# Side-chain changes in a minibinder against NADH dehydrogenase assembly factor 3

The target was NADH dehydrogenase [ubiquinone] 1 alpha subcomplex assembly factor 3 from *Polymorphobacter arshaanensis*.

Target sequence: MRPKTRRAANASRRVPNALRRASSRMLKFEPQHTDALLVEGYAGRGFVVGGNVWPEGVLVSARAVWALTALDCDAFTALETAEPAIELVLIGTGSTMQRPDLALLKALQAKGWATEFMDSRAAARTYNVLVNEGRHVAAGLLAT

Starting minibinder: DNWKLVLRHGNIEVWRDYDMYEVYRRLEDKDGEVFYVELFFFKFILETPTEVRVLMTFNNGSIYIATGTLKDLIDWIKSL

Structure prediction before any mutation:
Amino acid sequence: MRPKTRRAANASRRVPNALRRASSRMLKFEPQHTDALLVEGYAGRGFVVGGNVWPEGVLVSARAVWALTALDCDAFTALETAEPAIELVLIGTGSTMQRPDLALLKALQAKGWATEFMDSRAAARTYNVLVNEGRHVAAGLLAT
Amino acid sequence: DNWKLVLRHGNIEVWRDYDMYEVYRRLEDKDGEVFYVELFFFKFILETPTEVRVLMTFNNGSIYIATGTLKDLIDWIKSL
């Protein structure tokens, strides 16, 4: 059972309150500056991306975000025109890890995209890490 | 999902599911009702006996990599 939260409104890149209230002499905090869209948090069953709440699932890339309601081949069509070209598609399968349909995996791989699947929150975190490293990654995240 | 409480210190709670950690502050409103504010969530990108690196996303959307020891990370979280 996760805590019930009240949302703080703010997508600012200012110093977060937690860092201002408590400092550490022994931890090194390095801010990560990127133009890329990131999964910034969670809201209900959905996600916070680009300062907006997406109440269901999302498809996210460095430059764009779309609603995603199901893991099917049509859901990923928008990635075909991505600039720069996508190399890896992370598949978030919802609240628990589930193996996607083999037909979906084959269809995505036929587009030239590597694929990996995991639960949606793990996929969101992995997406943030990889896009912050400059990887050309997208994540299709089912609602949790 | 499989969220489990892994740390409680003062009004700070850390909850874990797989490799993801969520850090909350427990508060009470003027009517005495308990609610939580998520301060940040994090994932280890390196965890060794002498060094951890974590990717943190704070509730204002900013992202940091924190580097140090596990003890220093836990001590900092407890100091929030």

All structures and outcomes here are computed predictions of the interface, and none was tested by experiment.

## 1. Phe41Tyr and Thr57Ile

With Phe41Tyr and Thr57Ile, the binder scored far above the start and became the working design. On binder strand 4, Tyr41 kept the ring contact with target Arg125 and added a hydrogen bond to target Asn128. On strand 5, Thr57 had only grazed the target, whereas the larger, nonpolar Ile57 lay against target Asn128 and Val129. Both plausibly improved the fit to this target helix, although their contributions were not separated.

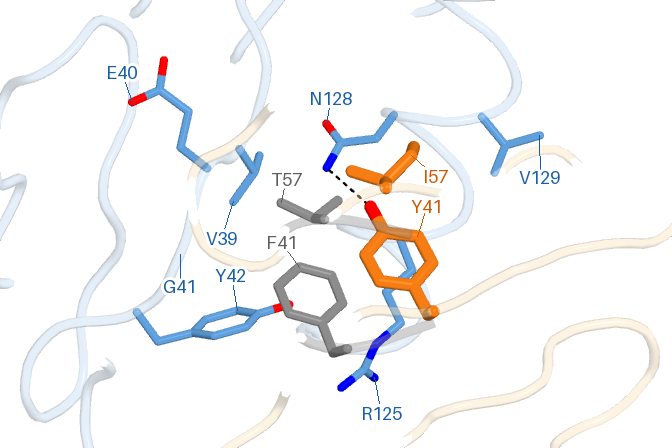
Phe41Tyr and Thr57Ile near target Arg125, Asn128 and Val129, with old side chains gray, new ones orange and target residues blue. Only one of the repeated predictions is pictured each time, with dashes for its possible hydrogen bonds; only those that persist from model to model count as bonds in the text.

## 2. Tyr41Phe and Asp72Thr

Tyr41Phe with Asp72Thr ranked far worse than the working design. Without a hydroxyl, Phe41 still touched target Arg125 but lost the hydrogen bond to target Asn128. In the binder's helix, Thr72 only brushed target Met26 and Leu27, which Asp72 had contacted. Either loss may have mattered.

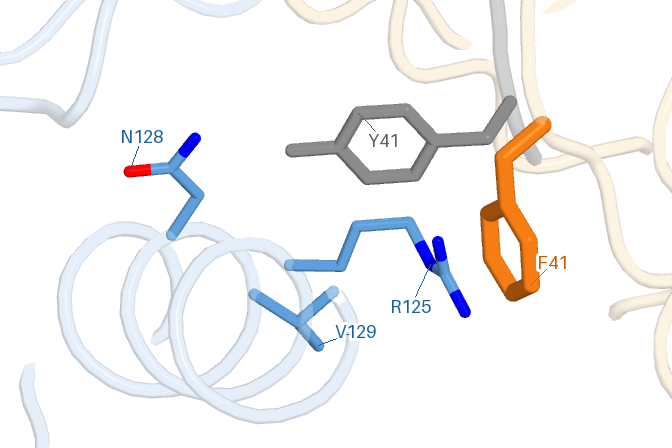
Tyr41Phe beside target Arg125, Asn128 and Val129.

## 3. Leu27Met and Asn59Asp

The design carrying Leu27Met and Asn59Asp scored about level with the working design and was not kept. Binder position 27, on strand 3, made no lasting target contact with either side chain. In a binder loop, Asp59 loosened the contact Asn59 had made with target Ala8, at no evident overall cost.

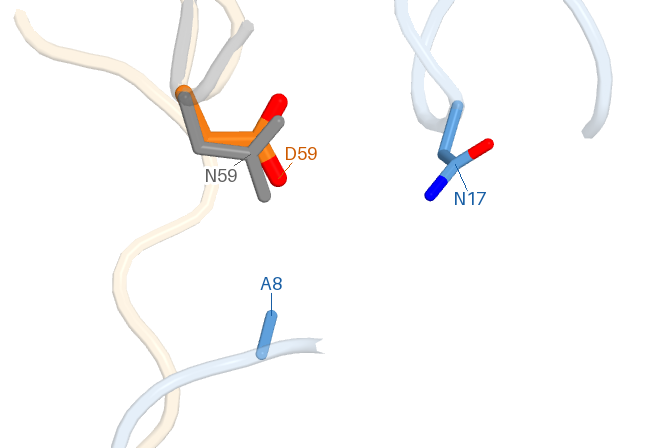
Asn59Asp with target Ala8 and Asn17.

## 4. Tyr41Glu and Ser62Phe

Tyr41Glu and Ser62Phe together scored far below the working design. The complex could not be placed reliably, so the new contacts were unknown. Glutamate removed the ring that had rested on target Arg125, while phenylalanine added bulk on binder strand 6, where serine had just reached target Arg14 and Pro16.

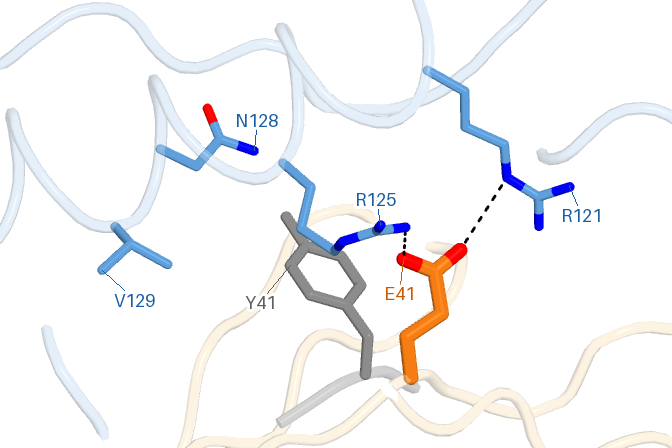
Tyr41Glu with target Arg121, Arg125, Asn128 and Val129.

## 5. Asn59Asp and Leu80Tyr

Combining Asn59Asp with Leu80Tyr gave a design that ranked better, and it became the working design. Binder residue 59 exchanged its contact with target Ala8 for one with Ala11, and the terminal Tyr80 touched target Ala18 as leucine had. Binder Phe58 also shifted from target Pro16 to Val15. Asn59Asp had brought no gain in design 3, which hints at a role for the tyrosine, but neither mutation was tested alone.

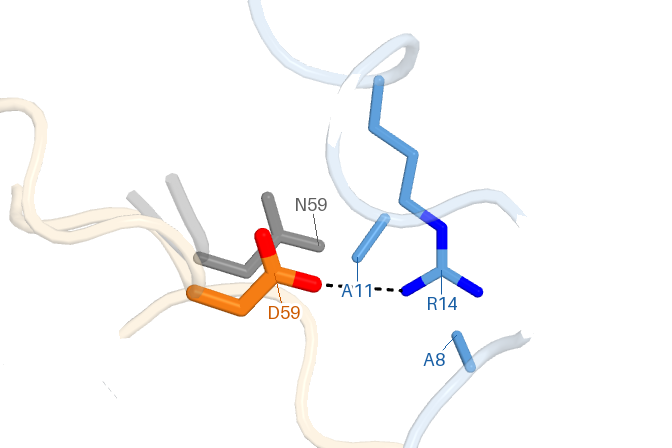
Asn59Asp near target Ala8, Ala11 and Arg14.

## 6. Lys43Ala and Ile63Val

The pair Lys43Ala and Ile63Val ranked far worse than the working design. Alanine removed the salt bridge from binder strand 4 to target Glu133. On strand 6, Val63 retained the backbone hydrogen bond with target Gln32 but, one carbon smaller, no longer reached target Leu38. Both the charge and the nonpolar reach probably had value.

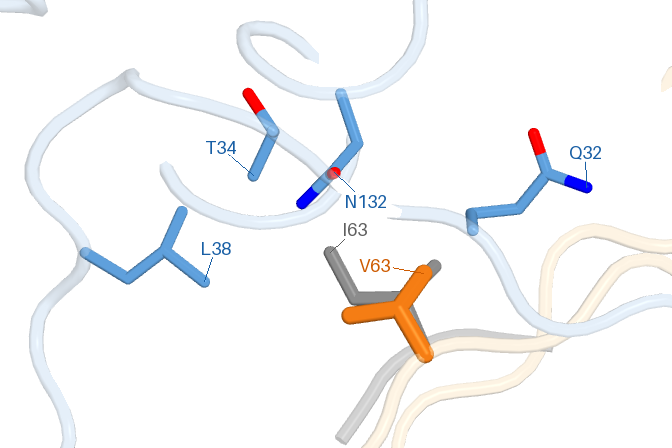
Ile63Val among target Gln32, Thr34, Leu38 and Asn132.

## 7. Tyr24Trp and Tyr80His

After Tyr24Trp and Tyr80His, the binder scored far below the working design. On strand 3, Tyr24 had covered target Pro3 and Thr5, but the bulkier tryptophan touched only Pro3, and binder Trp3 lost contacts with target Met1 and Pro3. His80 gained a hydrogen bond to the backbone of target Ala18 and a contact with target Ala22. A poorer fit to the target's N-terminus may have outweighed those gains.

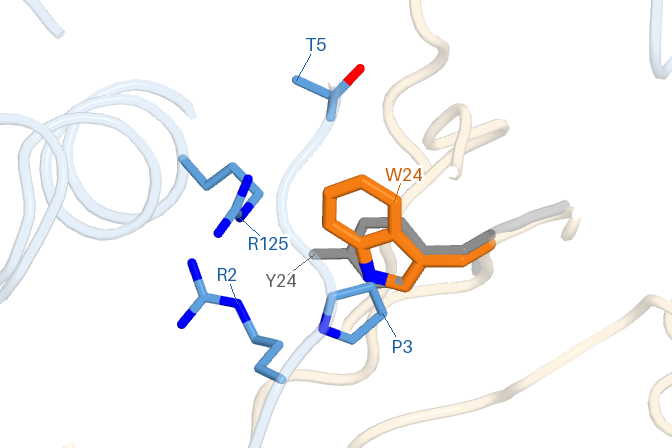
Tyr24Trp beside target Arg2, Pro3 and Thr5.

## 8. Glu33Asp and Lys43Asn

Glu33Asp with Lys43Asn also ranked far worse than the working design. On binder strand 4, residue 33 lost only a marginal contact with target Arg6, whereas the short, neutral Asn43 gave up the salt bridge to target Glu133. That bridge had disappeared in design 6 too, making it a likely contributor, though binder Trp3 again lost contacts as well.

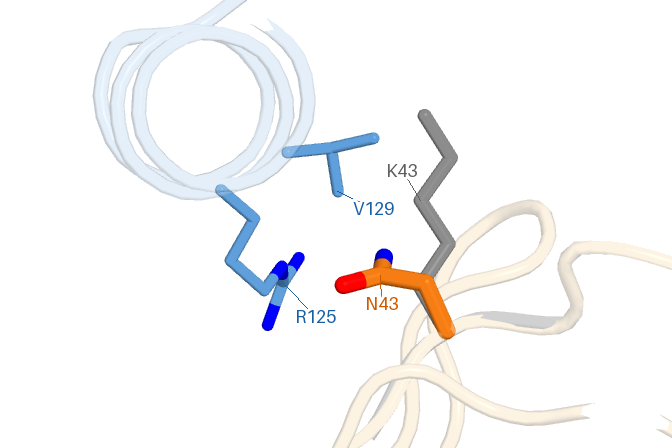
Lys43Asn near target Arg125 and Val129, with the old binder laid onto the new pose.

## 9. Asp59Glu and Asp72Tyr

A design with Asp59Glu and Asp72Tyr scored below the working design. Glu59 preserved the charge and the contact with target Ala11, and Tyr72 touched target Met26 in addition to Leu27. Apart from a lost hydrogen bond between binder Trp3 and the backbone of target Met1, the contacts offered little explanation.

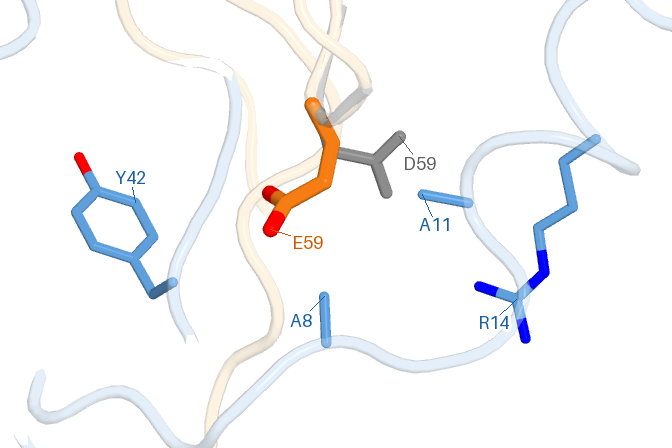
Asp59Glu with target Ala8, Ala11 and Arg14.

## 10. Leu55Phe and Ala66Val

Leu55Phe and Ala66Val left the binder ranked far worse than the working design. Each larger side chain gained a neighbor: Phe55 on strand 5 reached target Asn132, and Val66 on strand 6 reached target Leu27. However, binder Met56, Ile57 and Phe58 lost contact with target Phe29, Val129 and Val15, respectively. The added bulk may have displaced strand 5.

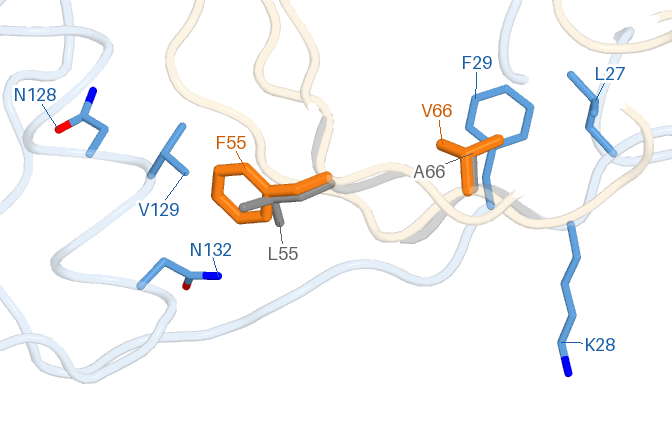
Leu55Phe and Ala66Val among target Leu27, Phe29, Val129 and Asn132.

## 11. Tyr41Glu and Phe58Pro

Tyr41Glu paired with Phe58Pro scored far below the working design. As in design 4, no dependable binding arrangement emerged, suggesting that a negative charge near target Arg125 was a poor replacement for the tyrosine. Proline also removed the ring that had touched target Val15 and, lacking an amide hydrogen, could have disrupted binder strand 5.

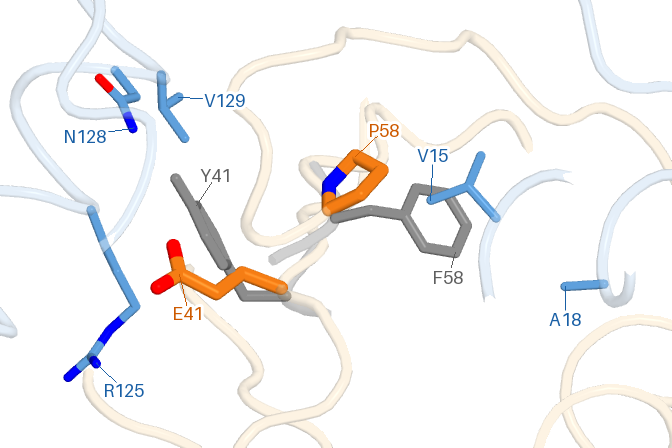
Tyr41Glu and Phe58Pro near target Val15, Arg125 and Asn128, with the variant laid onto the earlier design's pose.

## 12. Leu55Arg and Phe58Leu

With Leu55Arg and Phe58Leu, the design ranked far worse than the working design. Arg55 formed a hydrogen bond to target Gln32 and a salt bridge with target Glu133, but gave up leucine's contact with target Val129. The smaller Leu58 lost target Val15, and binder Trp3 lost contacts too. The new polar bonds apparently did not compensate.

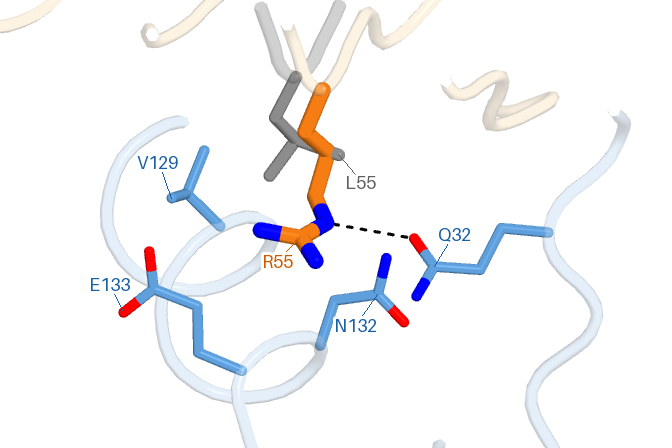
Leu55Arg among target Gln32, Val129, Asn132 and Glu133.

## 13. Val37Glu and Tyr41Phe

The combination of Val37Glu and Tyr41Phe scored far below the working design. On binder strand 4, glutamate lost the nonpolar contact valine had made with target Ala8. Phe41 kept target Arg125 but lost target Val129 and the hydrogen bond to Asn128. Together with design 2, this pointed to the hydroxyl's value without isolating it.

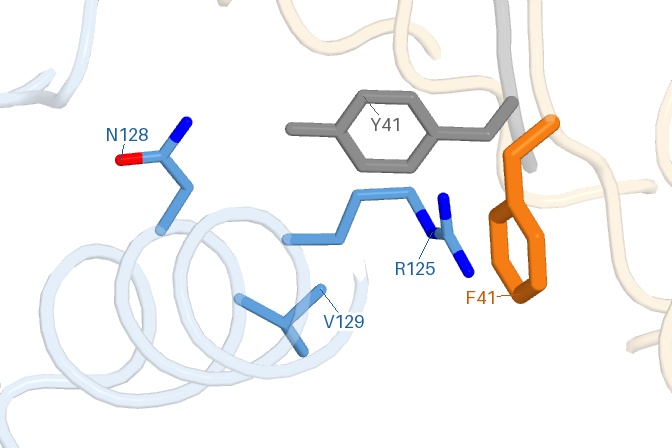
Tyr41Phe with target Arg125, Asn128 and Val129.

## 14. Ile63Asn and Asp72Tyr

Ile63Asn with Asp72Tyr ranked far worse than the working design. Asn63 still paired with the backbone of target Gln32, but its polar side chain lost target Leu38 and Asn132. Tyr72 made the same contacts as in design 9, where the decline was smaller. As with valine in design 6, failing to reach target Leu38 may have been costly.

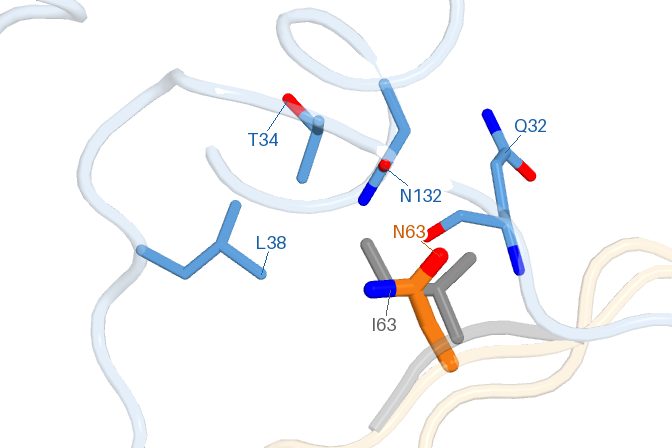
Ile63Asn near target Gln32, Leu38 and Asn132.

## 15. Glu38Asp and Ile57Leu

Glu38Asp and Ile57Leu put the design far below the working design in score. On binder strand 4, Glu38 had formed salt bridges with target Arg121 and Arg125; the shorter aspartate kept only the first, while touching target Thr5. Leu57, branched differently from isoleucine, retained target Asn128 but lost Val129. Length and shape appeared to matter even with the chemistry conserved.

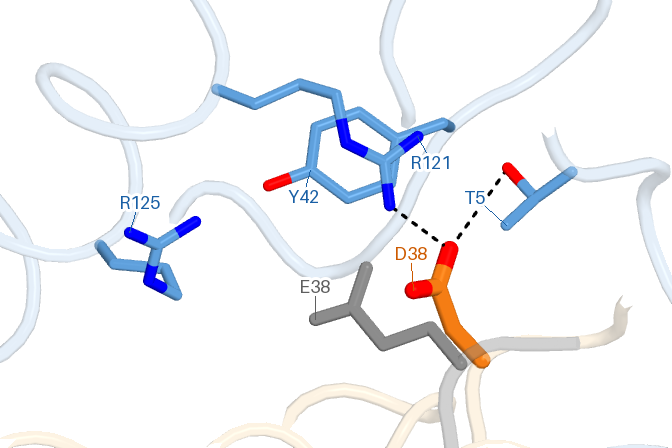
Glu38Asp between target Thr5, Arg121 and Arg125.

## 16. Leu39Ile and Asn60Ala

Leu39Ile with Asn60Ala ranked about even with the working design, which was retained. Binder position 39, on strand 4, had no persistent target contact before or after. In the loop, Ala60 gained a backbone hydrogen bond with target Glu40, which Asn60 had only grazed. Binder Trp76 and Tyr80 lost contact with target Ala22 and Ala18, respectively, perhaps offsetting the gain.

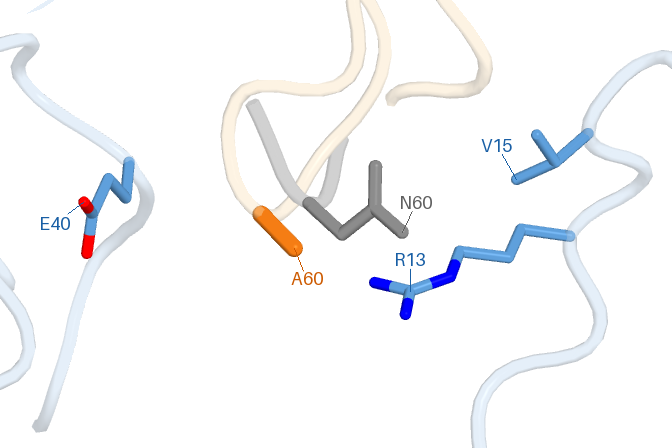
Asn60Ala with target Arg13, Val15 and Glu40.

## 17. Leu39Ala and Leu73Phe

The design bearing Leu39Ala and Leu73Phe scored below the working design. Ala39 remained clear of the target, and Phe73, in the binder's helix, touched target Leu27 as leucine had. These contacts did not explain the decline. Binder Trp3 lost contacts again, and alanine may have weakened internal packing that isoleucine had preserved.

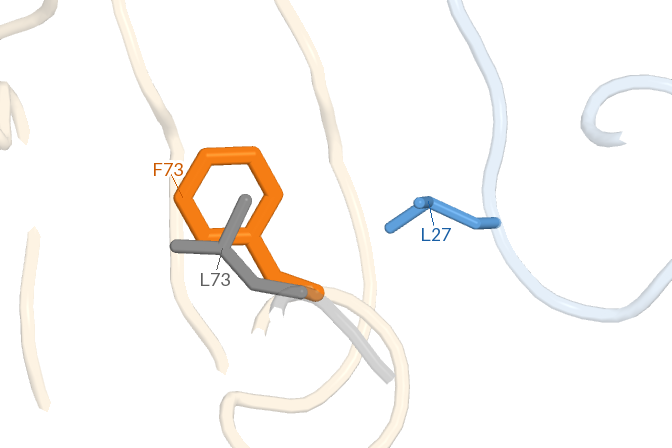
Leu73Phe beside target Leu27.

## 18. Glu38Arg and Tyr64Phe

Glu38Arg and Tyr64Phe yielded a design that ranked far worse than the working design. On binder strand 6, Phe64 kept all the tyrosine's contacts, with target Val15, Leu19, Phe29, Glu30 and Pro31. Arg38 touched target Tyr42 but forfeited the salt bridges to target Arg121 and Arg125, making the charge reversal the likelier cause.

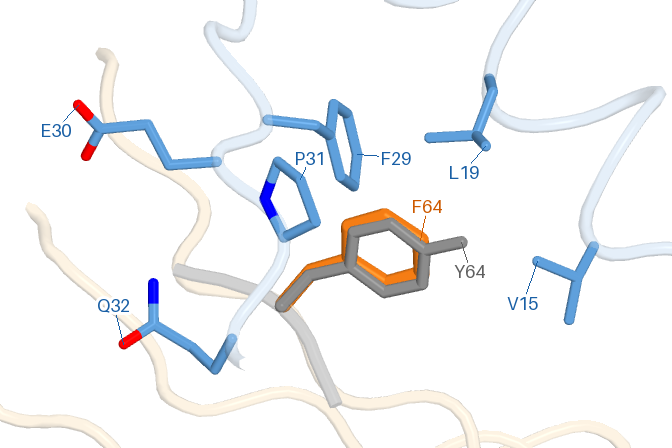
Tyr64Phe among target Val15, Leu19, Phe29 and Pro31.

## 19. Asp59Ser and Leu73Glu

With Asp59Ser and Leu73Glu, the binder scored far below the working design. No trustworthy model of the complex resulted. Serine shortened the side chain that had met target Ala11, and glutamate put a charge where leucine had touched target Leu27. The latter seemed chemically more disruptive, but the two were not separated.

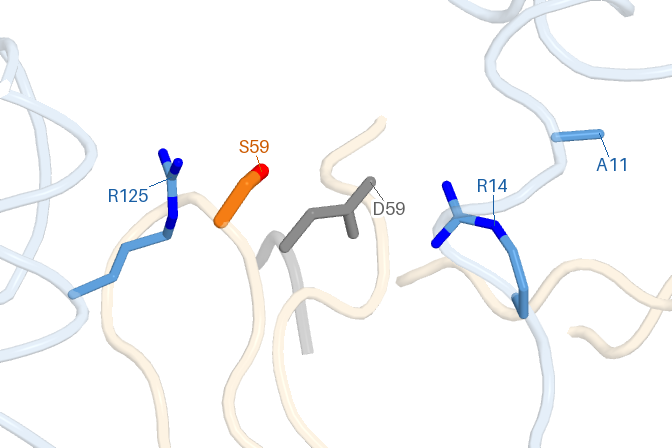
Asp59Ser with target Ala11, Arg14 and Arg125.

## What the predictions favor

Design 5 was the best overall, carrying Phe41Tyr, Thr57Ile, Asn59Asp and Leu80Tyr. It ranked far better than the start, and its interface was predicted with confidence.

Final sequence: DNWKLVLRHGNIEVWRDYDMYEVYRRLEDKDGEVFYVELFYFKFILETPTEVRVLMIFDNGSIYIATGTLKDLIDWIKSY

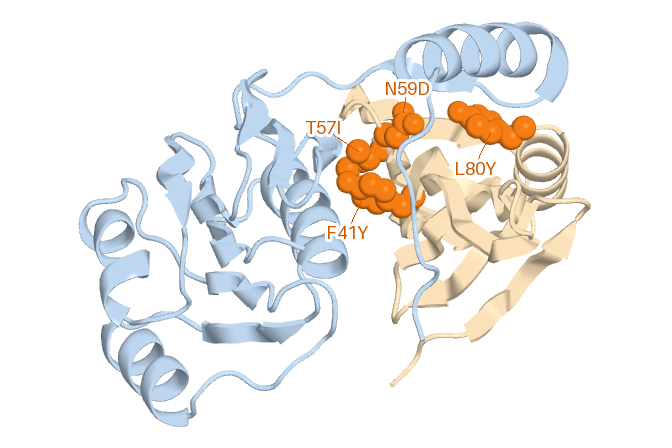
The whole final complex, with the target pale blue, the binder pale orange and side chains that differ from the start as orange spheres.

Because mutations came in pairs, preferences at single positions remain inferences. Along the target helix from Arg121 to Glu133, the predictions favor a binder with a long acidic side chain, Glu38, between the two arginines and a positive Lys43 opposite the glutamate. They also favor Tyr41, whose ring meets target Arg125 while it hydrogen-bonds to target Asn128, and the nonpolar Leu55 and Ile57 against target Val129.

Binder strand 6 paired with the target backbone through Ile63, Ile65 and Thr67. Here the favored side chains are an isoleucine at 63 that reaches target Leu38 and a small alanine at 66 beside target Phe29, with an aromatic ring retained at 64. Elsewhere, the models favor binder Phe58 against target Val15, Leu73 against target Leu27, and Tyr24 against target Pro3 and Thr5. Binder Tyr36 and Trp76 made extensive contacts but were never varied, and the benefit of Asp59 and Tyr80 was seen only jointly.

The predictions argue against shortening or reversing the paired charges, placing charges at nonpolar contacts, and adding bulk at binder positions 24, 55 and 66. For this target, they favor preserving the close fit of existing contacts over adding new ones at their expense.